User: The target is the addiction module toxin RelE from Treponema.

Target sequence: MAKKREFHEDEFEKIRLIPEAAEEYKKLDGSIKIEVDKKLAKLDKNPFLGFPLGNKANMDLTGFYKLYACGKSVRIVYRLLTPEKVEIIEVWGIGKRENMEAYKDVDDRKN

Starting binder: DNVRRFLRQLERQERFWRARGNHALADELERIYDSHRAEGGRSYGEAAEDELQPLLEAALDEEAAAQ

Backbone model:
């Protein structure tokens, strides 16, 4: 019996998922995982592809970036380690754009 | 503050593409930066960011195809 698609960190130069984001990736439908992988591959090549976050609905997400997949229905939230010489792109959340869900989850994970 | 963060991201993108030799895109990004700065961020919003993402992705796709 084939296993569900897993995230293959070794296929990326800079992309790393924190454990919580890896769990979110596992829950995605297979077609969404494919689209997320494509977007992460582009982010791996251009770490500044996403746009910076700030204060959102009483959450301080300064230092994090957003990037959309599946059109605009899925949001990827990440931060850059060593922003001038980006060596690691640390993915903190992957989820539906709706209802600020990914932002709330990332904000909770900061502490 | 969000306008300043957006402008800083545009500067980073301009430098990124300039360093890779894509001067046409770097010039376009500089033009977009100048336009938003001249307006004091008046037209800035999520739509401006949404329009830029596909532009930057297309450039990555073109670069990959040129190998």
């Amino acid at each position: 019996m084939a296993k569900k698609r897993e995230f293959h960190e070794d296929e990326f130069e800079k992309i790393r998922l924190i454990p919580e984001a890896a769990e979110e990736y596992k829950k995605l439908d297979g077609s969404i995982k494919i689209e997320v992988d494509k977007k992460l591959a582009k982010l791996d090549k251009n770490p500044f592809l996403g746009f910076p976050l700030g204060n959102k609905a009483n959450m301080d997400l300064t230092g994090f970036y957003k990037l959309y997949a599946c059109g605009k229905s899925v949001r990827i939230v990440y931060r850059l380690l060593t922003p001038e010489k980006v060596e690691i792109i640390e993915v903190w959340g992957i989820g539906k754009r709706e209802n600020m869900e990914a932002y709330k989850d990332v904000d909770d994970r900061k502490n | 503050d969000n306008v300043r963060r957006f402008l800083r991201q545009l500067e980073r993108q301009e430098r990124f593409w300039r360093a890779r030799g894509n001067h046409a895109l770097a010039d376009e990004l500089e033009r977009i930066y100048d336009s938003h700065r001249a307006e004091g961020g008046r037209s800035y919003g999520e739509a401006a960011e949404d329009e830029l993402q596909p532009l930057l992705e297309a450039a990555l796709d073109e670069e990959a195809a040129a190998q």

All structures and binding outcomes here come from computation, not experiment.

The first candidate mutates the binder with Phe16Ile and Gln53Glu. Phe16 rests on the target's Asn46, while Gln53 meets its Leu67 and hydrogen-bonds to its Tyr68 backbone. Is predicted binding worse than for the reference, the best design so far?

Advisor: Yes, it is worse. Glu53 forms salt bridges with target Lys39 and Lys72, but Ile16 only grazes Asn46 and Phe48. The new charge pairs apparently cannot offset the lost contacts.

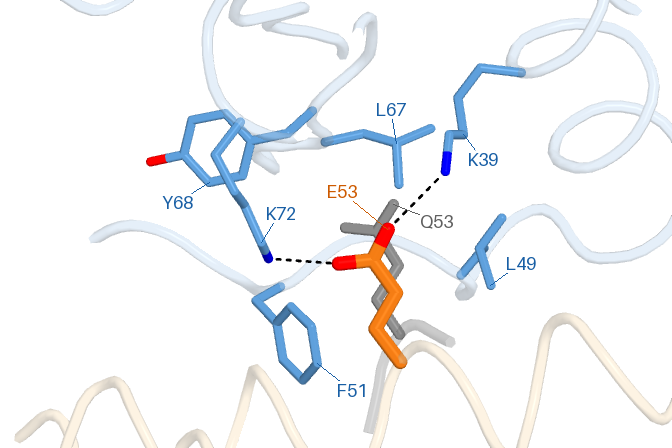
Gln53Glu near target Lys39, Leu67 and Lys72, with the old side chain gray, the new one orange and target residues blue. Each close-up shows one of several predicted models, with close polar atoms joined by dashes; some don't hold up in repeat predictions, and the text doesn't count them.

User: Glu49 pairs with target Lys66 and touches Phe51; Glu57 pairs with target Lys39 and Lys42. What is the predicted impact of Glu49Asp with Glu57Thr?

Advisor: Binding strength decreases. Asp49 keeps Phe51 and Thr57 touches Lys42, but their salt bridges disappear, probably a matter of shorter reach and lost charge.

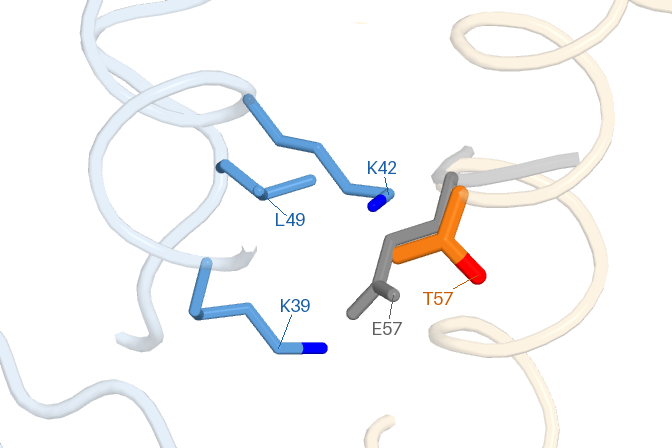
Glu57Thr beside target Lys39, Lys42 and Leu49.

User: How does Phe16Thr with Glu49Asp stack up, changing the contacts with target Asn46, Phe51 and Lys66?

Advisor: Far behind in the predictions. Asp49 reaches Lys66 this time but leaves Phe51, and Thr16 has no steady contact. Lost nonpolar coverage may explain it.

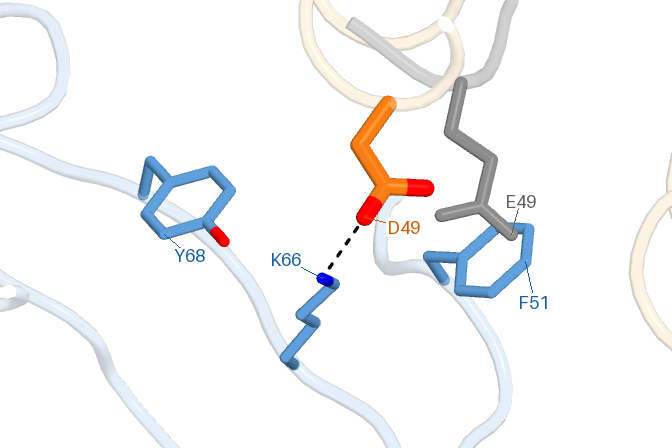
Glu49Asp with target Phe51, Lys66 and Tyr68.

User: Phe16Leu and Gln53Asn replace the residues against target Asn46, Leu67 and Tyr68. Is predicted binding worse?

Advisor: Yes. Leu16 only brushes Asn46, and Asn53 touches Phe51 without the backbone hydrogen bond. Both may be too small.

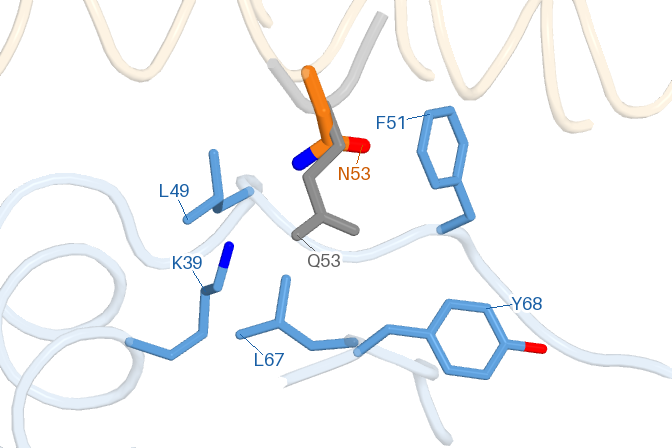
Gln53Asn near target Phe51, Leu67 and Tyr68.

User: Arg5 lies on target Pro52, and Leu56 on target Leu49. What do Arg5Leu and Leu56Met do to predicted binding?

Advisor: It strengthens, making this candidate the reference. Both partners stay, and binder Asn2 gains a hydrogen bond to the target's Asn55 backbone. Leucine plausibly suits the nonpolar proline ring better, though neither mutation is tested alone.

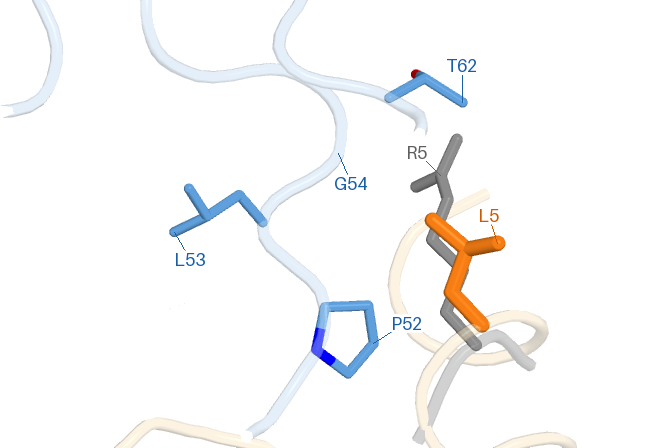
Arg5Leu beside target Pro52, Leu53 and Gly54.

User: Glu46 engages target Tyr68 and Arg97, and Glu49 pairs with target Lys66. Where does Glu46Lys with Glu49Lys stand?

Advisor: Behind the reference, as modelled. Lys46 loses steady contact, and Lys49 stays on Phe51 but sits near Lys66. This positive patch likely repels lysines.

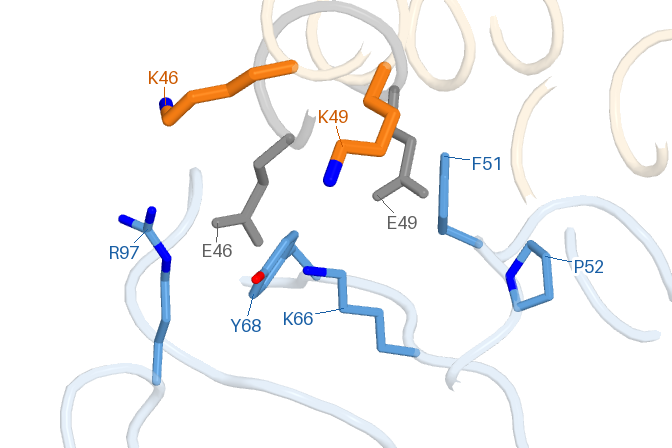
Glu46Lys and Glu49Lys near target Phe51, Lys66 and Arg97.

User: Gln13 hydrogen-bonds to target Asn46 and the Phe48 backbone; Glu49 meets target Phe51 and Lys66. Is Gln13Arg with Glu49Gly predicted to be worse?

Advisor: Yes, much worse. Both new residues hardly reach the target, the binder shifts, and its Gln9 loses the Phe48 backbone bond. Arginine may not fit, and glycine can also destabilize a helix.

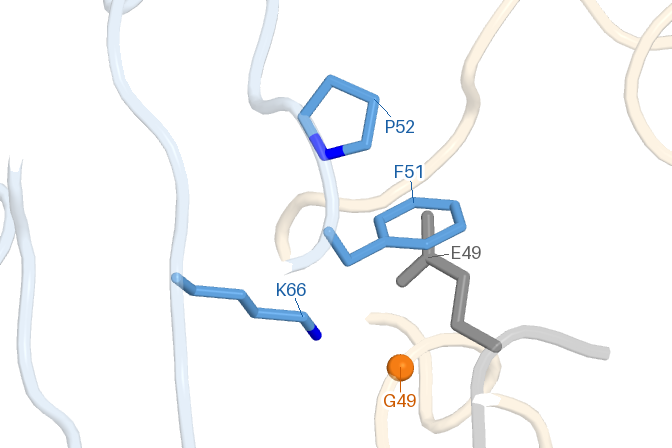
Glu49Gly near target Phe51, Pro52 and Lys66.

User: Phe6 sits against target Phe51, and Gln53 against target Leu67 and Tyr68. What is the expected effect of Phe6Met with Gln53Asn?

Advisor: Binding weakens sharply. Met6 contacts Pro52 instead, while Asn53 again trades its backbone bond for Phe51. Losing the aromatic pairing probably contributes.

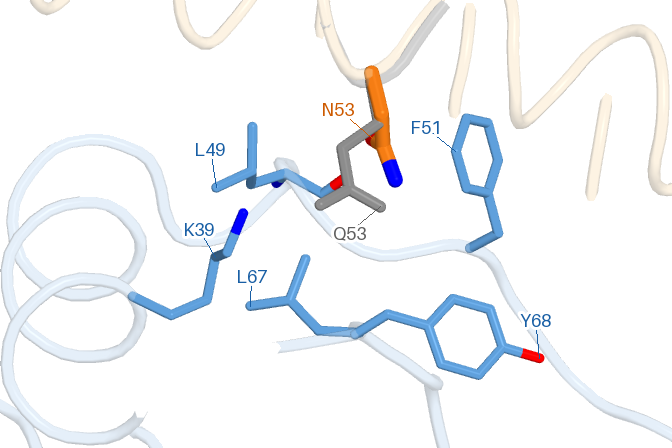
Gln53Asn with target Phe51, Leu67 and Tyr68.

User: How does Gln13Asn with Leu52Val compare? Gln13 bonds to target Asn46 and Phe48, and Leu52 touches target Phe51.

Advisor: It is predicted to be ahead and becomes the reference. The shorter residues keep those contacts. Binder Gln53 leaves target Leu67 for Phe51 and the Leu49 backbone, and binder Glu46 swaps target Tyr68 for Lys72. The helices may settle more snugly, but credit cannot be divided.

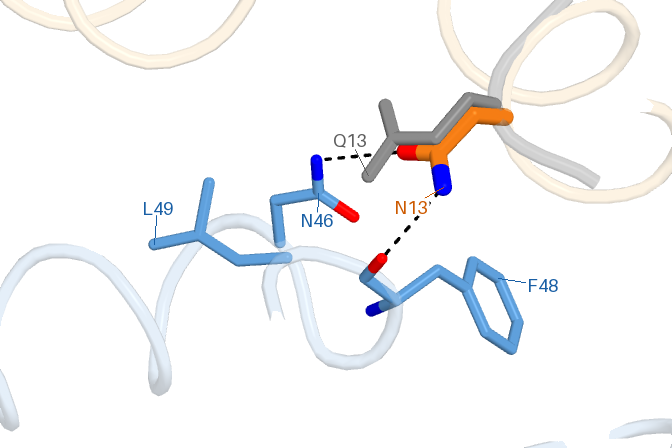
Gln13Asn beside target Asn46, Phe48 and Leu49.

User: Val3 has no steady contact; Arg12 lies on target Phe48 and hydrogen-bonds to Tyr65. Is Val3Leu with Arg12Lys worse in the predictions?

Advisor: No, about equivalent, so the reference stays. Leu3 remains free, and Lys12 keeps Phe48 without the Tyr65 bond, which seems dispensable.

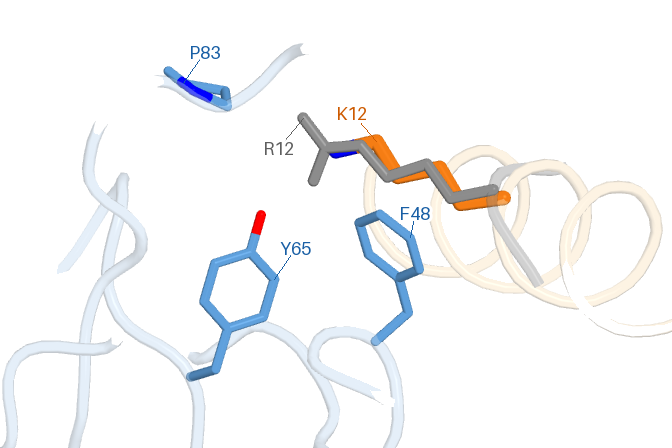
Arg12Lys near target Phe48 and Tyr65.

User: Leu60 nestles against target Lys42, Asn46 and Leu49, and Arg12 against target Phe48 and Tyr65. What follows from Arg12His with Leu60Ala?

Advisor: Predicted binding decreases. His12 keeps Phe48, but Ala60 scarcely reaches Lys42. Lost bulk at position 60 is the likelier cause.

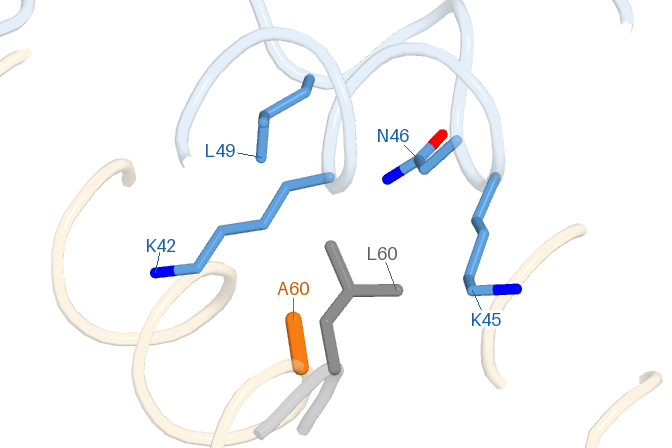
Leu60Ala facing target Lys42, Asn46 and Leu49.

User: How does Arg12Lys, at target Phe48 and Tyr65, fare with Glu30Arg, where the old residue makes no steady contact?

Advisor: Roughly level in predicted binding. Lys12 retains only Phe48, and Arg30 stays off the target, presumably why its reversed charge matters little.

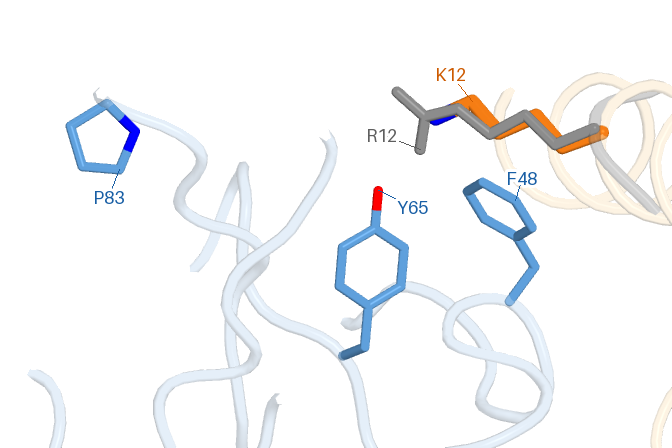
Arg12Lys with target Phe48, Tyr65 and Pro83.

User: Glu11 also lacks steady contact. Is Glu11Arg, alongside that same Arg12Lys, expected to be worse?

Advisor: No, it is comparable. Arg11 finds no partner and Lys12 again covers Phe48, suggesting that this packing is enough at position 12.

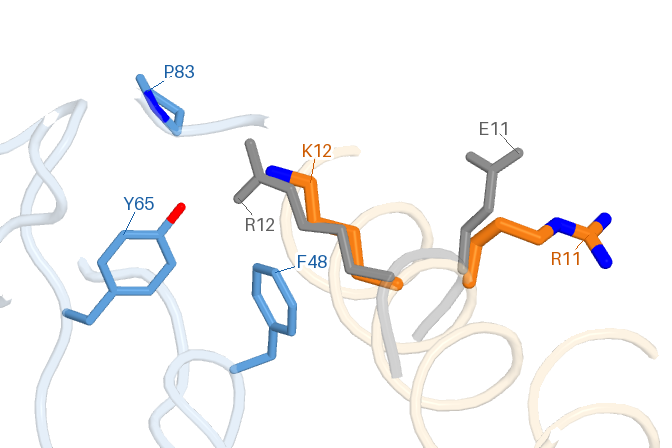
Glu11Arg and Arg12Lys near target Phe48 and Tyr65.

User: Phe6 meets target Phe51, while Glu57 pairs with target Lys39 and Lys42. What is the modelled impact of Phe6Ser with Glu57Ala?

Advisor: Binding strength falls steeply. Both small residues only skim the target, so the loss probably reflects missing aromatic packing and salt bridges together.

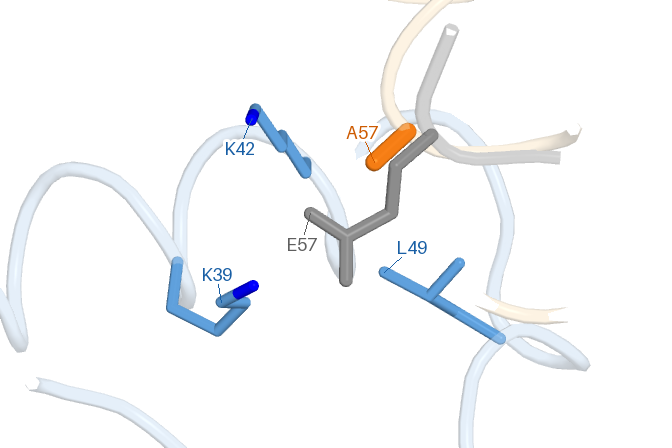
Glu57Ala facing target Lys39, Lys42 and Leu49.

User: Gln9 hydrogen-bonds to the backbone of target Phe48 and Gly50, and Asp50 pairs with target Lys72. How does Gln9Tyr with Asp50Tyr stack up?

Advisor: Far behind, by prediction. Tyr9 bonds to the target's Leu49 backbone instead, Tyr50 merely leans on Lys72, and binder Glu46 loses its salt bridges. The rings apparently disrupt the polar network.

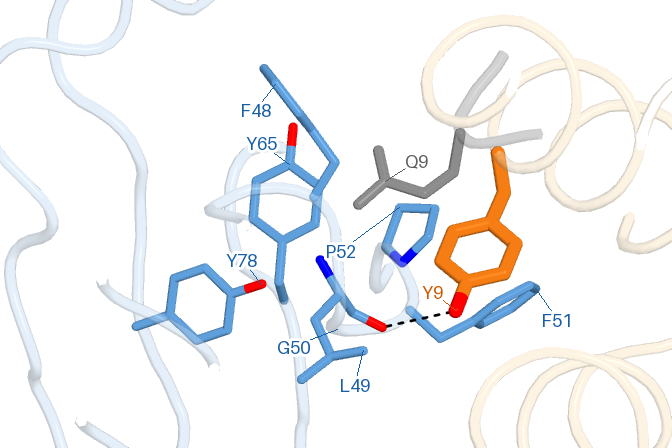
Gln9Tyr among target Phe48, Leu49, Gly50, Phe51 and Pro52.

User: Glu46 pairs with target Lys72 and Arg97; Leu60 covers target Lys42, Asn46 and Leu49. Is Glu46Asp with Leu60Arg predicted to be worse?

Advisor: Yes, by a wide margin. Asp46 has no steady contact, likely being too short. Arg60 lies against Lys42 and Lys45, probably poor neighbors for a positive charge.

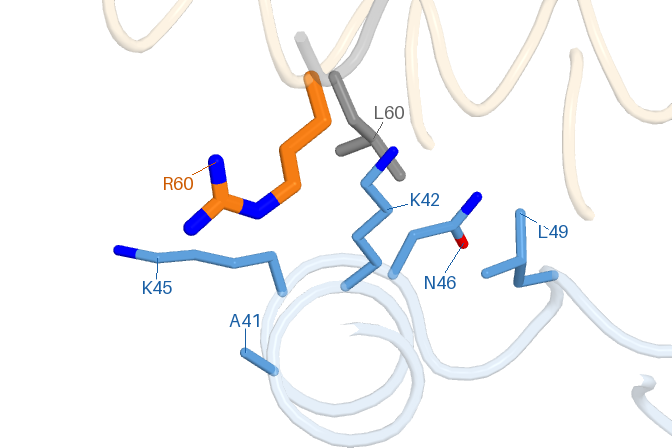
Leu60Arg near target Lys42, Lys45 and Leu49.

User: Asn2 bonds to the target's Asn55 backbone, and Met56 touches its Leu49 and Phe51. How do Asn2His and Met56Leu affect predicted binding?

Advisor: It is essentially unaffected, and the reference stays. His2 preserves the bond and Leu56 keeps Leu49. This hints that Arg5Leu mattered more than Leu56Met earlier.

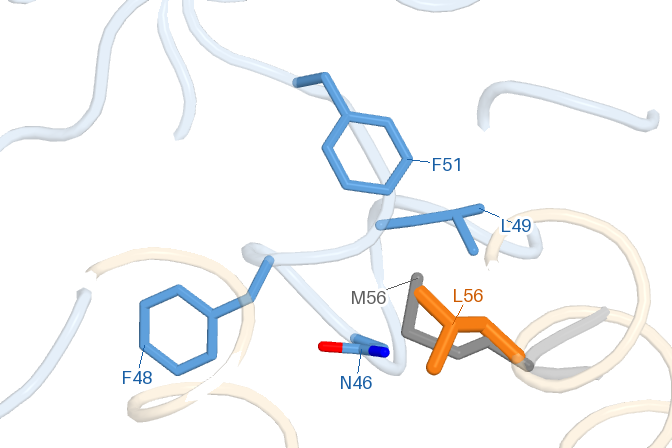
Met56Leu beside target Leu49 and Phe51.

User: Gln9 bonds to the backbone of target Phe48 and Gly50, while Arg20 grazes target Lys45. Where does Gln9Phe with Arg20Gln land?

Advisor: Behind the reference in predicted binding. Gln20 has no steady contact, and Phe9 rests on Gly50, Phe51 and Pro52 without hydrogen bonds. As with tyrosine, a ring seems a poor substitute for the amide.

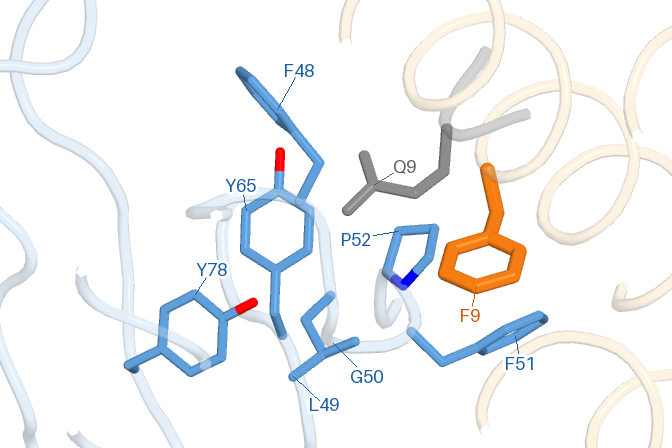
Gln9Phe among target Phe48, Gly50, Phe51 and Pro52.

User: Which design is best overall, and what does this target want?

Advisor: The best carries Arg5Leu, Gln13Asn, Leu52Val and Leu56Met. Its interface is modelled confidently, and it is predicted to bind far better than the start.

Final binder: DNVRLFLRQLERNERFWRARGNHALADELERIYDSHRAEGGRSYGEAAEDEVQPLMEAALDEEAAAQ

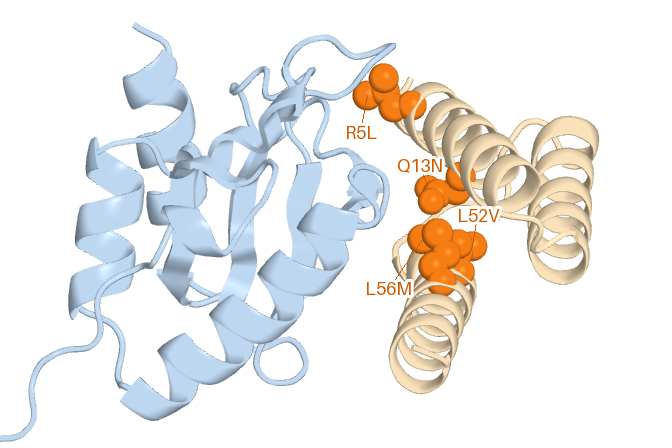
The final complex, with the target pale blue, the binder pale orange and side chains that differ from the start as orange spheres.

On the binder's first helix, the predictions favor amides at positions 9 and 13 to hydrogen-bond with the target around Asn46, Phe48 and Gly50. Around them, they favor leucine at 5 on target Pro52, and phenylalanines at 6 and 16 against target Phe51 and Asn46. Position 12 accepts arginine or lysine.

On the third helix, they favor nonpolar residues at 52, 56 and 60 over target Phe51 and Leu49, with glutamine at 53. Binder Glu46, Glu49, Asp50, Glu57 and Asp61 supply negative charge to the target's Lys39, Lys42, Lys66, Lys72 and Arg97.

Since mutations come in pairs, individual effects are inferred. Still, the predictions argue against shortening or reversing those glutamates, placing rings at 9, shrinking 6, 16 or 60, and putting arginine at 13 or 60.